Target, mitochondrial protein Mmf1 from leotiomyceta: MLKSSSRLLSLYHFSPLSRLVTSSPRFSAQYTISRTYQARFHRQSVNMSGMTPIFAKDACPPAGPYSQAIRANGQLFVSGQIPADATGNLVEGNIGEKTQVCCNNIKAILDAAGSSVDKVVKVNVFITDMANFAEMNATYEKFFTHKPARSCVAVAQLPKGVPVEIECIALE

Starting antibody Fv, with each chain numbered sequentially: VH: QITLKESGPTLVKPTQTLTLTCTFSGFSSDEPNVVLSWIRQPPGKALEWLALITFDDKEKNNPSLKSRLTVTKDTSKNQVVLTMTNMDPVDTATYYCARQRIFEPFEYWGQGTLVTVSS VL: DIQMTQSPSSLSTSVGDRVTITCRASQGNVYDLAWYQQKPGKAPKLLIYEASTLQSGVASRFSGSGSGTDFTFTISSLQPEDVATYFCQQYKKQPFTFGQGTKLEIK

Computed backbone of the complex, before any changes:
């Protein structure tokens, strides 16, 4: 029974005037909204396919052709977060400290989207060495106390040579 | 074309405050992931990164300079400004403005301006 | 801070010779390493980034290699216009740091 009113509200986030919605190279590349652009475009960015990009100024900015998160279909799809701060500085420290920064970035992104950590339903954790699992997990469990679904896998390499990256899916 | 140009005083006395302006064109300092940095090079010595300001106005300074640095920007004028307090003769250097994007190298540099700190 | 140590500090060699300059990071897992050329009175020019990727418009005689802590910059056949100072830079962690430079001259 859901719900069509909540679904309609999601669809209602489309820009009412889509005249500039297509073919913009800015939209397909590292799109982010500055405060100056937000002041001129009081309404949100154009929502072309039921998708709305999320920008969180307190998380590491996108450093490639991706958004920090995409809102779609009542869900938030949060890009993998590496242990870098909002100026792009890679954090020094042990795996627990680096995991904490990934988690802080996720929280900042969810807050900017109007959601919260307790609405996370799926997490993927990527590490470069399973010897780091216990220390990563000790920090992880203090952050994701509601125990969302999870995969944790070891990978050959992660961006910038970081030892950990975390992505998630949340309800809005 | 992307260009950057530094301007400001070429001679400063010890203890004075240095203010340098970088005027740029061919991009907006509010473009996604744009980062503007100040970098200096003492005569015959290595380059030293001083500070940056991000497209969304976050500032970071080289901790070796103990908060002597302030970086601000004015996107409408295409300017970024370095303020450096308590100048000393060891601060004599060519000062550069440079542009990068987050996680990328310094691809675009201004021509630099030599600042001499002397009595 | 990640310190970058470059060797040699100066080098004098002949046109056509192979030139090798090394750079070492004080901490490992540096992938974001750039090489710059700087001619007297001019701003640095980016030649190589990500340790081995040649910047657009840069001559193919320039190359870079290495990962982790040890990096090498090579000019396969020195040309007269290559007289300059060359330096490495890590851009993995703030503060960004530069090697002290290698002054390249022709005999």
């Amino acid at each position: 029974m859901l719900k069509s009113s909540s679904r309609l509200l999601s669809l209602y986030h489309f820009s009412p005037l889509s005249r500039l919605v297509t073919s913009s190279p800015r939209f397909s590349a590292q799109y982010t909204i500055s405060r100056t652009y937000q002041a001129r475009f009081h309404r949100q960015s154009v929502n072309m396919s039921g998708m709305t990009p999320i920008f969180a100024k307190d998380a590491c900015p996108p450093a490639g052709p991706y958004s920090q998160a995409i809102r779609a279909n009542g869900q938030l799809f949060v890009s993998g977060q590496i242990p870098a701060d909002a100026t792009g500085n890679l954090v020094e420290g042990n795996i627990g400290e680096k995991t904490q920064v990934c988690c802080n970035n996720i929280k900042a992104i969810l807050d900017a989207a109007g959601s919260s950590v307790d609405k996370v339903v799926k997490v993927n954790v990527f590490i470069t060495d399973m010897a780091n699992f216990a220390e990563m997990n000790a920090t992880y469990e203090k952050f994701f106390t509601h125990k969302p679904a999870r995969s944790c896998v070891a990978v050959a390499q992660l961006p910038k040579g970081v030892p950990v990256e975390i992505e998630c899916i949340a309800l809005e | 074309q992307i260009t950057l140009k530094e301007s400001g005083p070429t001679l400063v006395k010890p203890t004075q405050t240095l203010t340098l302006t970088c005027t740029f064109s061919g991009f907006s300092s509010d473009e996604p992931n744009v980062v503007l940095s100040w970098i200096r090079q003492p005569p015959g010595k290595a380059l030293e990164w001083l500070a940056l300001i991000t497209f969304d106005d976050k500032e970071k300074n080289n901790p070796s300079l103990k908060s002597r640095l302030t970086v601000t920007k004015d996107t409408s004028k295409n300017q970024v400004v370095l303020t450096m307090t308590n100048m000393d003769p060891v601060d004599t250097a060519t000062y550069y403005c440079a542009r990068q994007r987050i996680f990328e190298p310094f691809e675009y540099w201004g021509q630099g301006t030599l600042v001499t700190v002397s009595s | 801070d990640i310190q970058m140590t470059q060797s040699p500090s100066s080098l004098s060699t002949s046109v056509g010779d192979r030139v090798t300059i090394t750079c070492r990071a004080s901490q490992g897992n540096v992938y974001d390493l750039a090489w710059y050329q700087q001619k007297p009175g001019k701003a640095p020019k980016l030649l190589i980034y990500e340790a081995s990727t040649l910047q657009s418009g840069v001559a193919s005689r320039f190359s870079g290699s290495g990962s982790g802590t040890d990096f090498t910059f090579t000019i396969s056949s020195l040309q007269p216009e290559d007289v300059a100072t060359y330096f490495c830079q890590q851009y993995k962690k703030q503060p960004f740091t530069f090697g002290q430079g290698t002054k390249l001259e022709i005999k």

All structures and binding effects described here are computed predictions, not measurements.

## Variant 1: light 94

Q to T at light position 94 comes out far behind the starting design in the prediction. The glutamine hydrogen bonds to the side chain and backbone of target T87 and lies against N89. With threonine, no reliable complex emerges, perhaps because the shorter side chain cannot reach those partners.

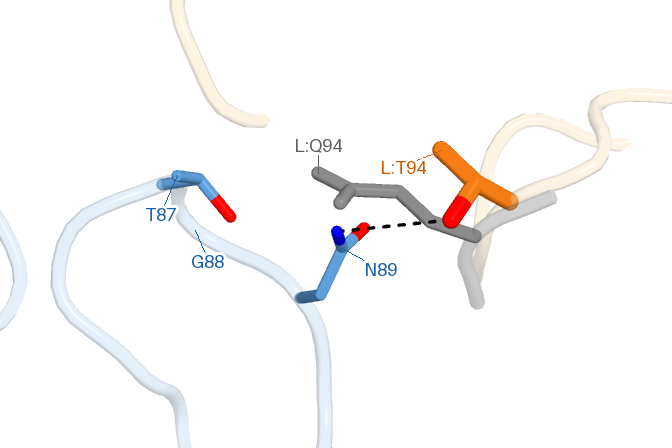
Q to T at light position 94 beside target T87, G88 and N89, with the old side chain gray, the new one orange and the target blue. Throughout, dashed lines are the polar contacts of just the one model drawn; the text counts only contacts that most of the models share.

## Variant 2: heavy 32 and 33, light 31

Combining P to Y at heavy position 32, N to G at heavy 33 and Y to F at light 31 gives a large predicted loss. Of the three original residues, only heavy N33 has a firm contact, a hydrogen bond to the target P62 backbone. The variant cannot be placed reliably, and no single substitution can be blamed.

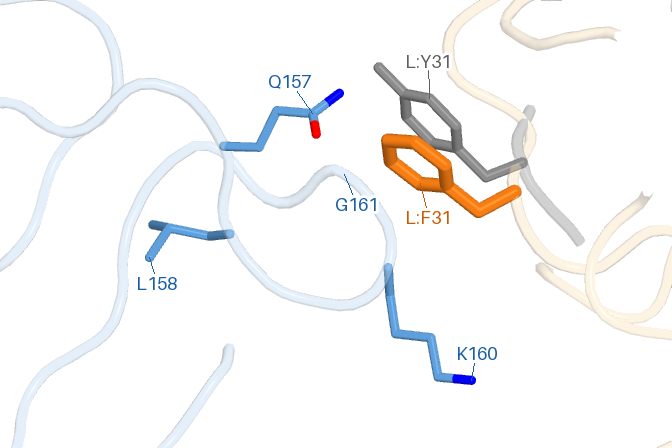
Y to F at light position 31, near target Q157, L158, K160 and G161.

## Variant 3: heavy 60

K to Y at heavy position 60 is expected to hurt badly. The lysine forms a salt bridge with target D85 and rests on T87. Tyrosine leaves the binding mode uncertain, possibly because its rigid ring is too bulky here.

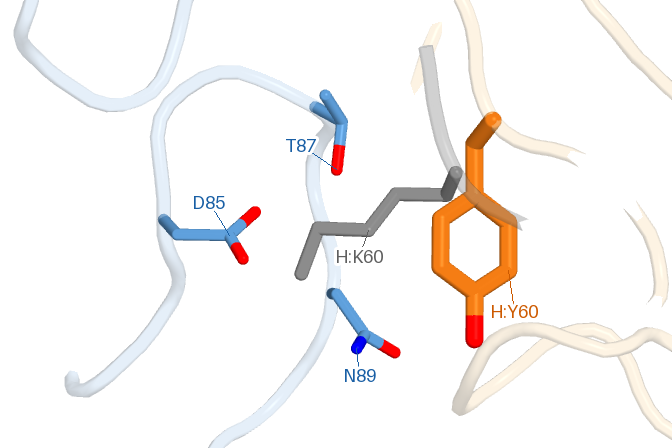
K to Y at heavy position 60, with target D85, T87 and N89.

## Variant 4: heavy 33, 102 and 103

With N to L at heavy position 33, I to N at 102 and F to I at 103, the antibody is predicted to bind far more weakly. Heavy F103 originally nestles among target C60, A63, I82, A84, G88 and K160. Losing that ring could explain why no convincing complex forms, but the other substitutions also replace contacting side chains.

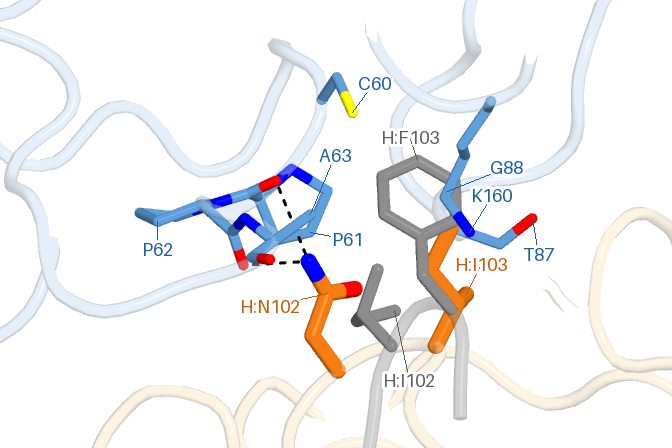
F to I at heavy position 103 and I to N at 102, with target C60 to A63, T87, G88 and K160.

## Variant 5: heavy 33 and 102, light 31

N to Y at heavy position 33, I to E at heavy 102 and Y to F at light 31 together fall far behind in the prediction, with no dependable binding geometry. Placing a charge where isoleucine meets target G88 may be costly, as may replacing the asparagine that bonds to target P62.

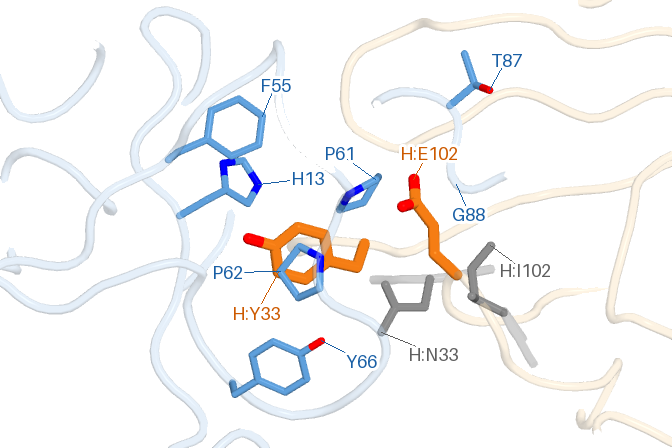
I to E at heavy position 102 and N to Y at 33, with target residues including F55, P62 and G88.

## Variant 6: light 92

K to L at light position 92 brings a large predicted gain and becomes the running best. Leucine keeps the contact with target L90 and adds one with K160. A nonpolar side chain plausibly suits this spot better than a positive charge near the target's lysine. The antibody also shifts, and heavy F103 loses contact with target I82 and A84.

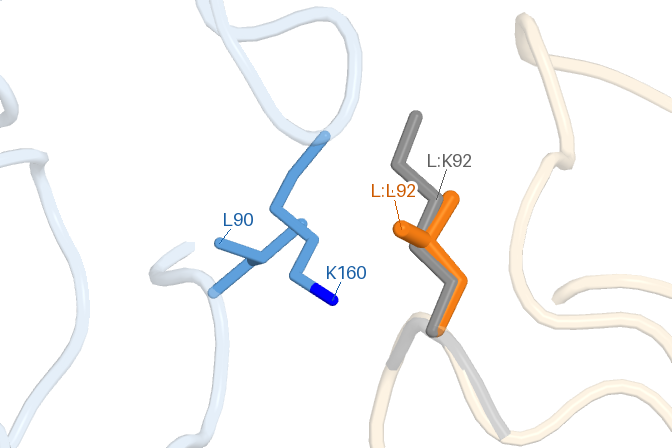
K to L at light position 92 beside target L90 and K160, with the old binder overlaid on the new pose.

## Variant 7: heavy 55 and 104, light 92

F to R at heavy position 55, E to D at heavy 104 and L to Q at light 92 leave the prediction about level with the running best. Arginine still lies against target F55, and heavy 104 has no stable contact either way. Glutamine only grazes target L90, hinting that removing the light 92 lysine matters more than adding leucine, though new contacts elsewhere may compensate.

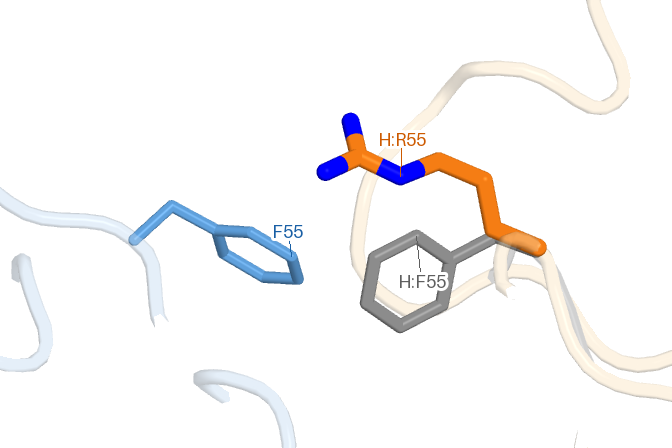
F to R at heavy position 55 beside target F55, with the old binder overlaid on the new pose.

## Variant 8: light 29

N to I at light position 29 makes no appreciable predicted difference and is not kept. Asparagine only brushes target K160 and isoleucine finds no lasting partner, which suggests a peripheral position.

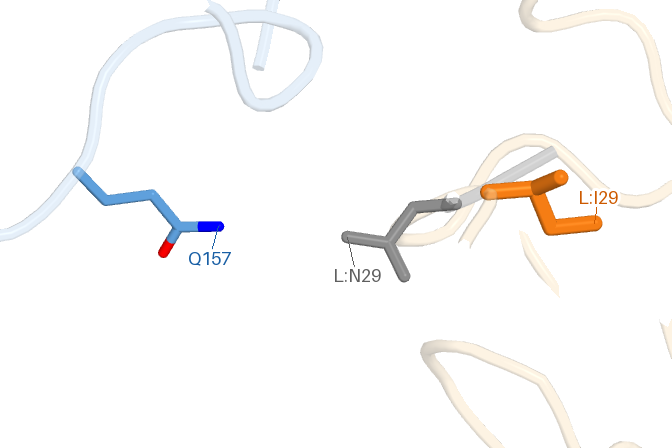
N to I at light position 29, near target Q157.

## Variant 9: heavy 102 and 107, light 94

After I to Y at heavy position 102, E to Q at heavy 107 and Q to G at light 94, the modelled interface deteriorates sharply, leaving no trustworthy pose. Glycine cannot make glutamine's side-chain hydrogen bond to target T87, and tyrosine may crowd target P61 and T87. Either could contribute, while heavy E107 has no steady contact to lose.

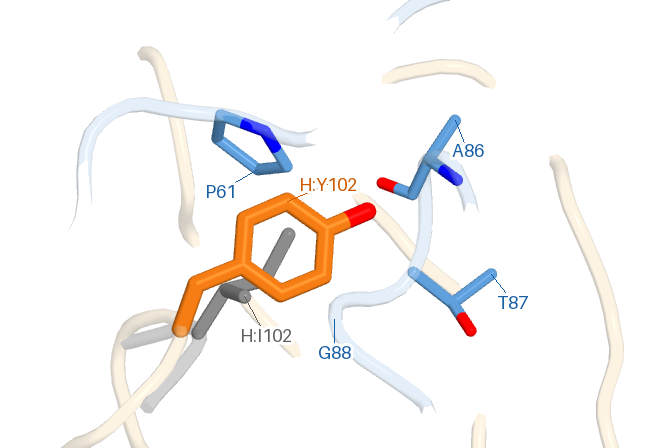
I to Y at heavy position 102 near target P61, A86, T87 and G88, with the variant overlaid on the earlier pose.

## Variant 10: heavy 31

E to F at heavy position 31 is predicted to bind about as tightly as the running best, which stays. Neither side chain engages the target consistently, so the ring apparently adds little.

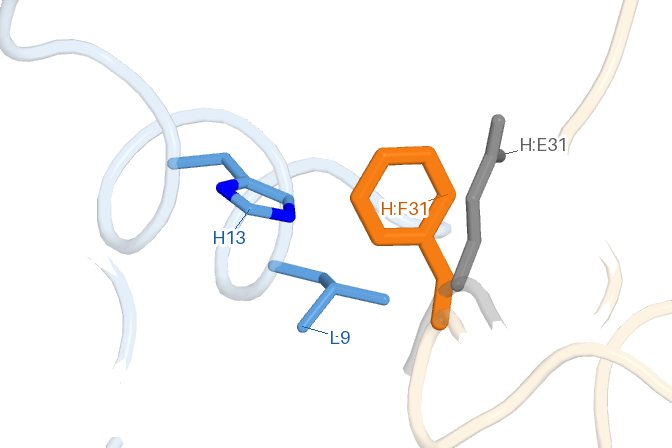
E to F at heavy position 31 near target L9 and H13, with the old binder overlaid on the new pose.

## Variant 11: heavy 56

D to E at heavy position 56 comes out ahead in the prediction and is carried forward. Aspartate sits close to target D58, another negative charge. Glutamate instead lies against target F55 and K57, so its extra methylene probably eases repulsion while adding packing. In the adjusted pose, heavy N33 regains its hydrogen bond to target P62.

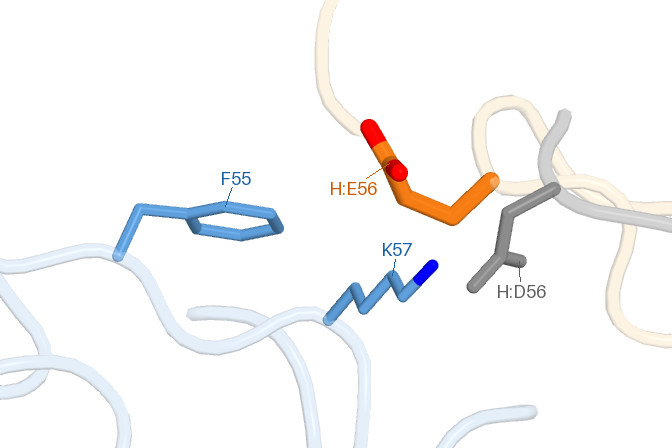
D to E at heavy position 56, with target F55 and K57.

## Variant 12: heavy 56 and 60, light 29

E to V at heavy position 56, K to A at heavy 60 and N to I at light 29 are together expected to help, and all enter the running best. Valine keeps the contacts with target F55 and K57 without a charge. Alanine still touches target T87 but gives up the hydrogen bond to it and the salt bridge to target D85, so both appear dispensable here. The light substitution is neutral alone in variant 8, which points toward the heavy pair without separating them.

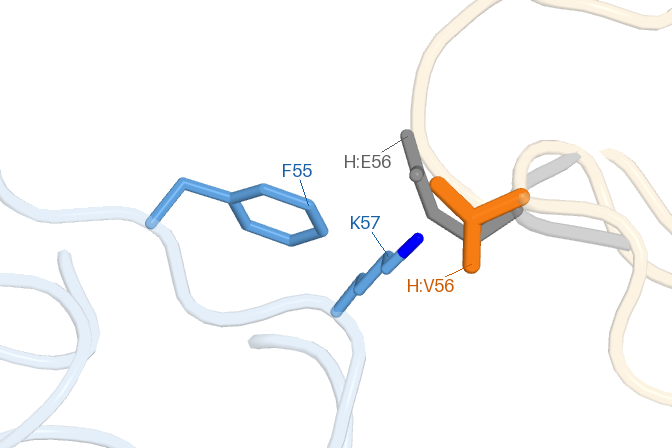
E to V at heavy position 56 beside target F55 and K57, with the old binder overlaid on the new pose.

## Variant 13: heavy 52

L to H at heavy position 52 is a predicted loss. Both residues only skim target T87, so their direct contacts do not explain it. The effect may be indirect, since the antibody moves and heavy T54 loses its contact with that threonine.

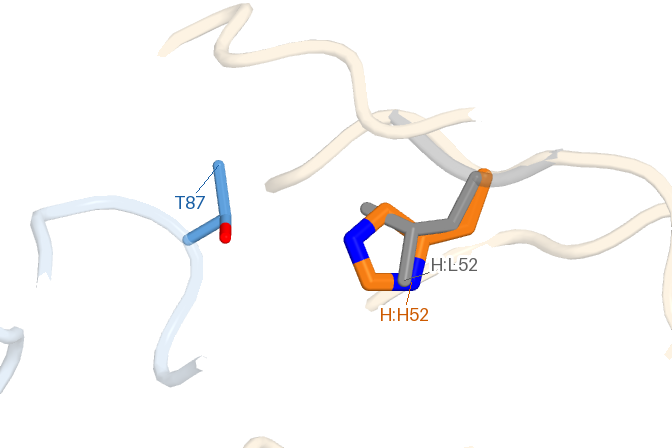
L to H at heavy position 52 beside target T87, with the old binder overlaid on the new pose.

## Variant 14: heavy 102

I to L at heavy position 102 roughly ties in the prediction and is not adopted. Leucine rests on target P61 as isoleucine does, consistent with their similar size and nonpolar character.

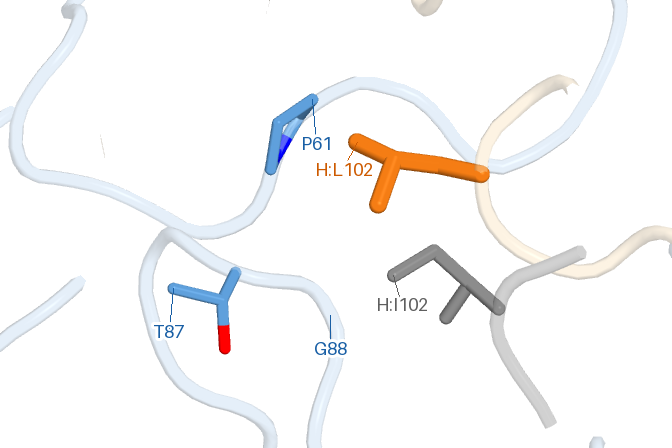
I to L at heavy position 102, with target P61, T87 and G88.

## Variant 15: heavy 55, light 32 and 94

F to V at heavy position 55, D to M at light 32 and Q to Y at light 94 yield a variant predicted to bind much more weakly. Valine loses target P61 and hardly reaches target F55. Methionine touches target K160 but cannot replace the salt bridge. Tyrosine keeps the hydrogen bond to the target T87 backbone but not the one to its side chain. Any of these could contribute.

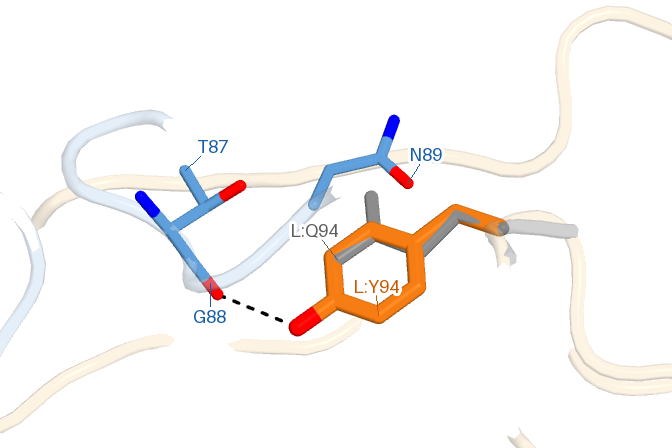
Q to Y at light position 94 beside target T87, G88 and N89, with the old binder overlaid on the new pose.

## Variant 16: heavy 59

E to K at heavy position 59 is expected neither to help nor to hurt, and the running best stands. Both residues make only glancing contact with target T87, which may be why reversing the charge matters little.

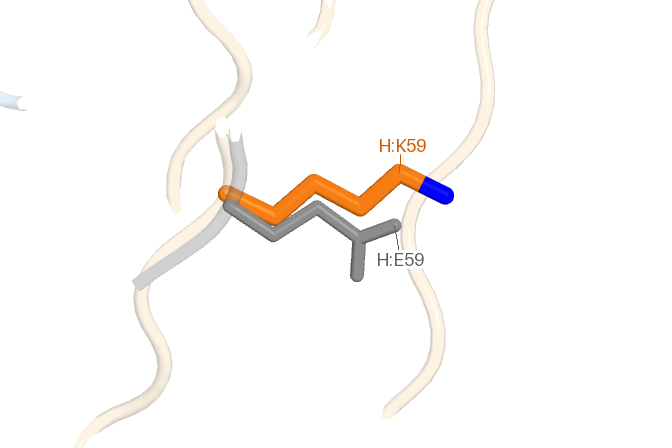
E to K at heavy position 59, with no target residue close enough to draw.

## Variant 17: light 93

K to R at light position 93 leaves predicted binding essentially unchanged and is not retained. Arginine preserves the contact with target L90 and the salt bridge to E92, and adds hydrogen bonds to the L90 and V91 backbones. It also approaches target K98, where repulsion may cancel the benefit.

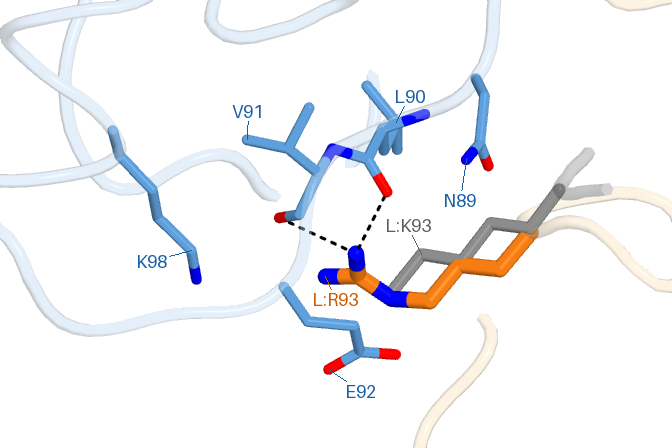
K to R at light position 93, with target N89 to E92 and K98.

## The overall best and what the predictions favor

Variant 12 is the overall best, far ahead of the start in the prediction. Its net substitutions are D to V at heavy position 56, K to A at heavy 60, N to I at light 29 and K to L at light 92.

Final sequence: VH: QITLKESGPTLVKPTQTLTLTCTFSGFSSDEPNVVLSWIRQPPGKALEWLALITFVDKEANNPSLKSRLTVTKDTSKNQVVLTMTNMDPVDTATYYCARQRIFEPFEYWGQGTLVTVSS VL: DIQMTQSPSSLSTSVGDRVTITCRASQGIVYDLAWYQQKPGKAPKLLIYEASTLQSGVASRFSGSGSGTDFTFTISSLQPEDVATYFCQQYLKQPFTFGQGTKLEIK

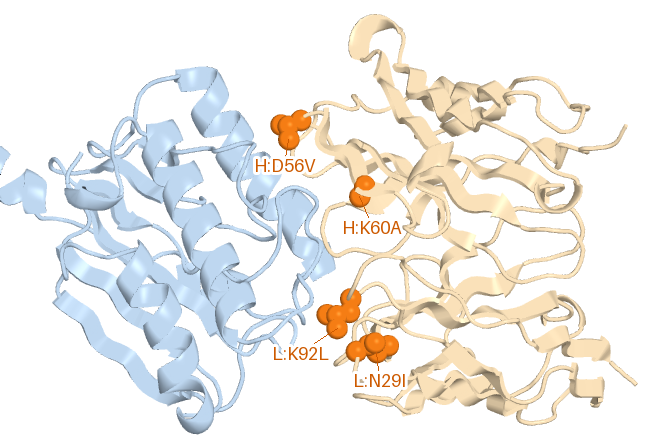
The final complex, with the target pale blue, the binder pale orange and side chains that differ from the start as orange spheres.

On the light chain, the predictions favor glutamine at 94, hydrogen bonding to the target loop at T87 and N89, and an uncharged residue such as leucine at 92, beside target L90 and K160. Light D32 pairs with target K160, and either lysine or arginine at light 93 pairs with target E92.

On the heavy chain, they favor a side chain at 56 that packs against target F55 and K57, such as valine or glutamate, and isoleucine or leucine at 102 against target P61. Alanine suffices at heavy 60. Heavy F103 and F55 supply aromatic packing, and heavy N33 bonds to the target backbone, though none of these three is varied alone and arginine is tolerated at heavy 55 in one combination.

The predictions argue against lysine at light 92, threonine at light 94, histidine at heavy 52, aspartate at heavy 56 and a bulky tyrosine at heavy 60.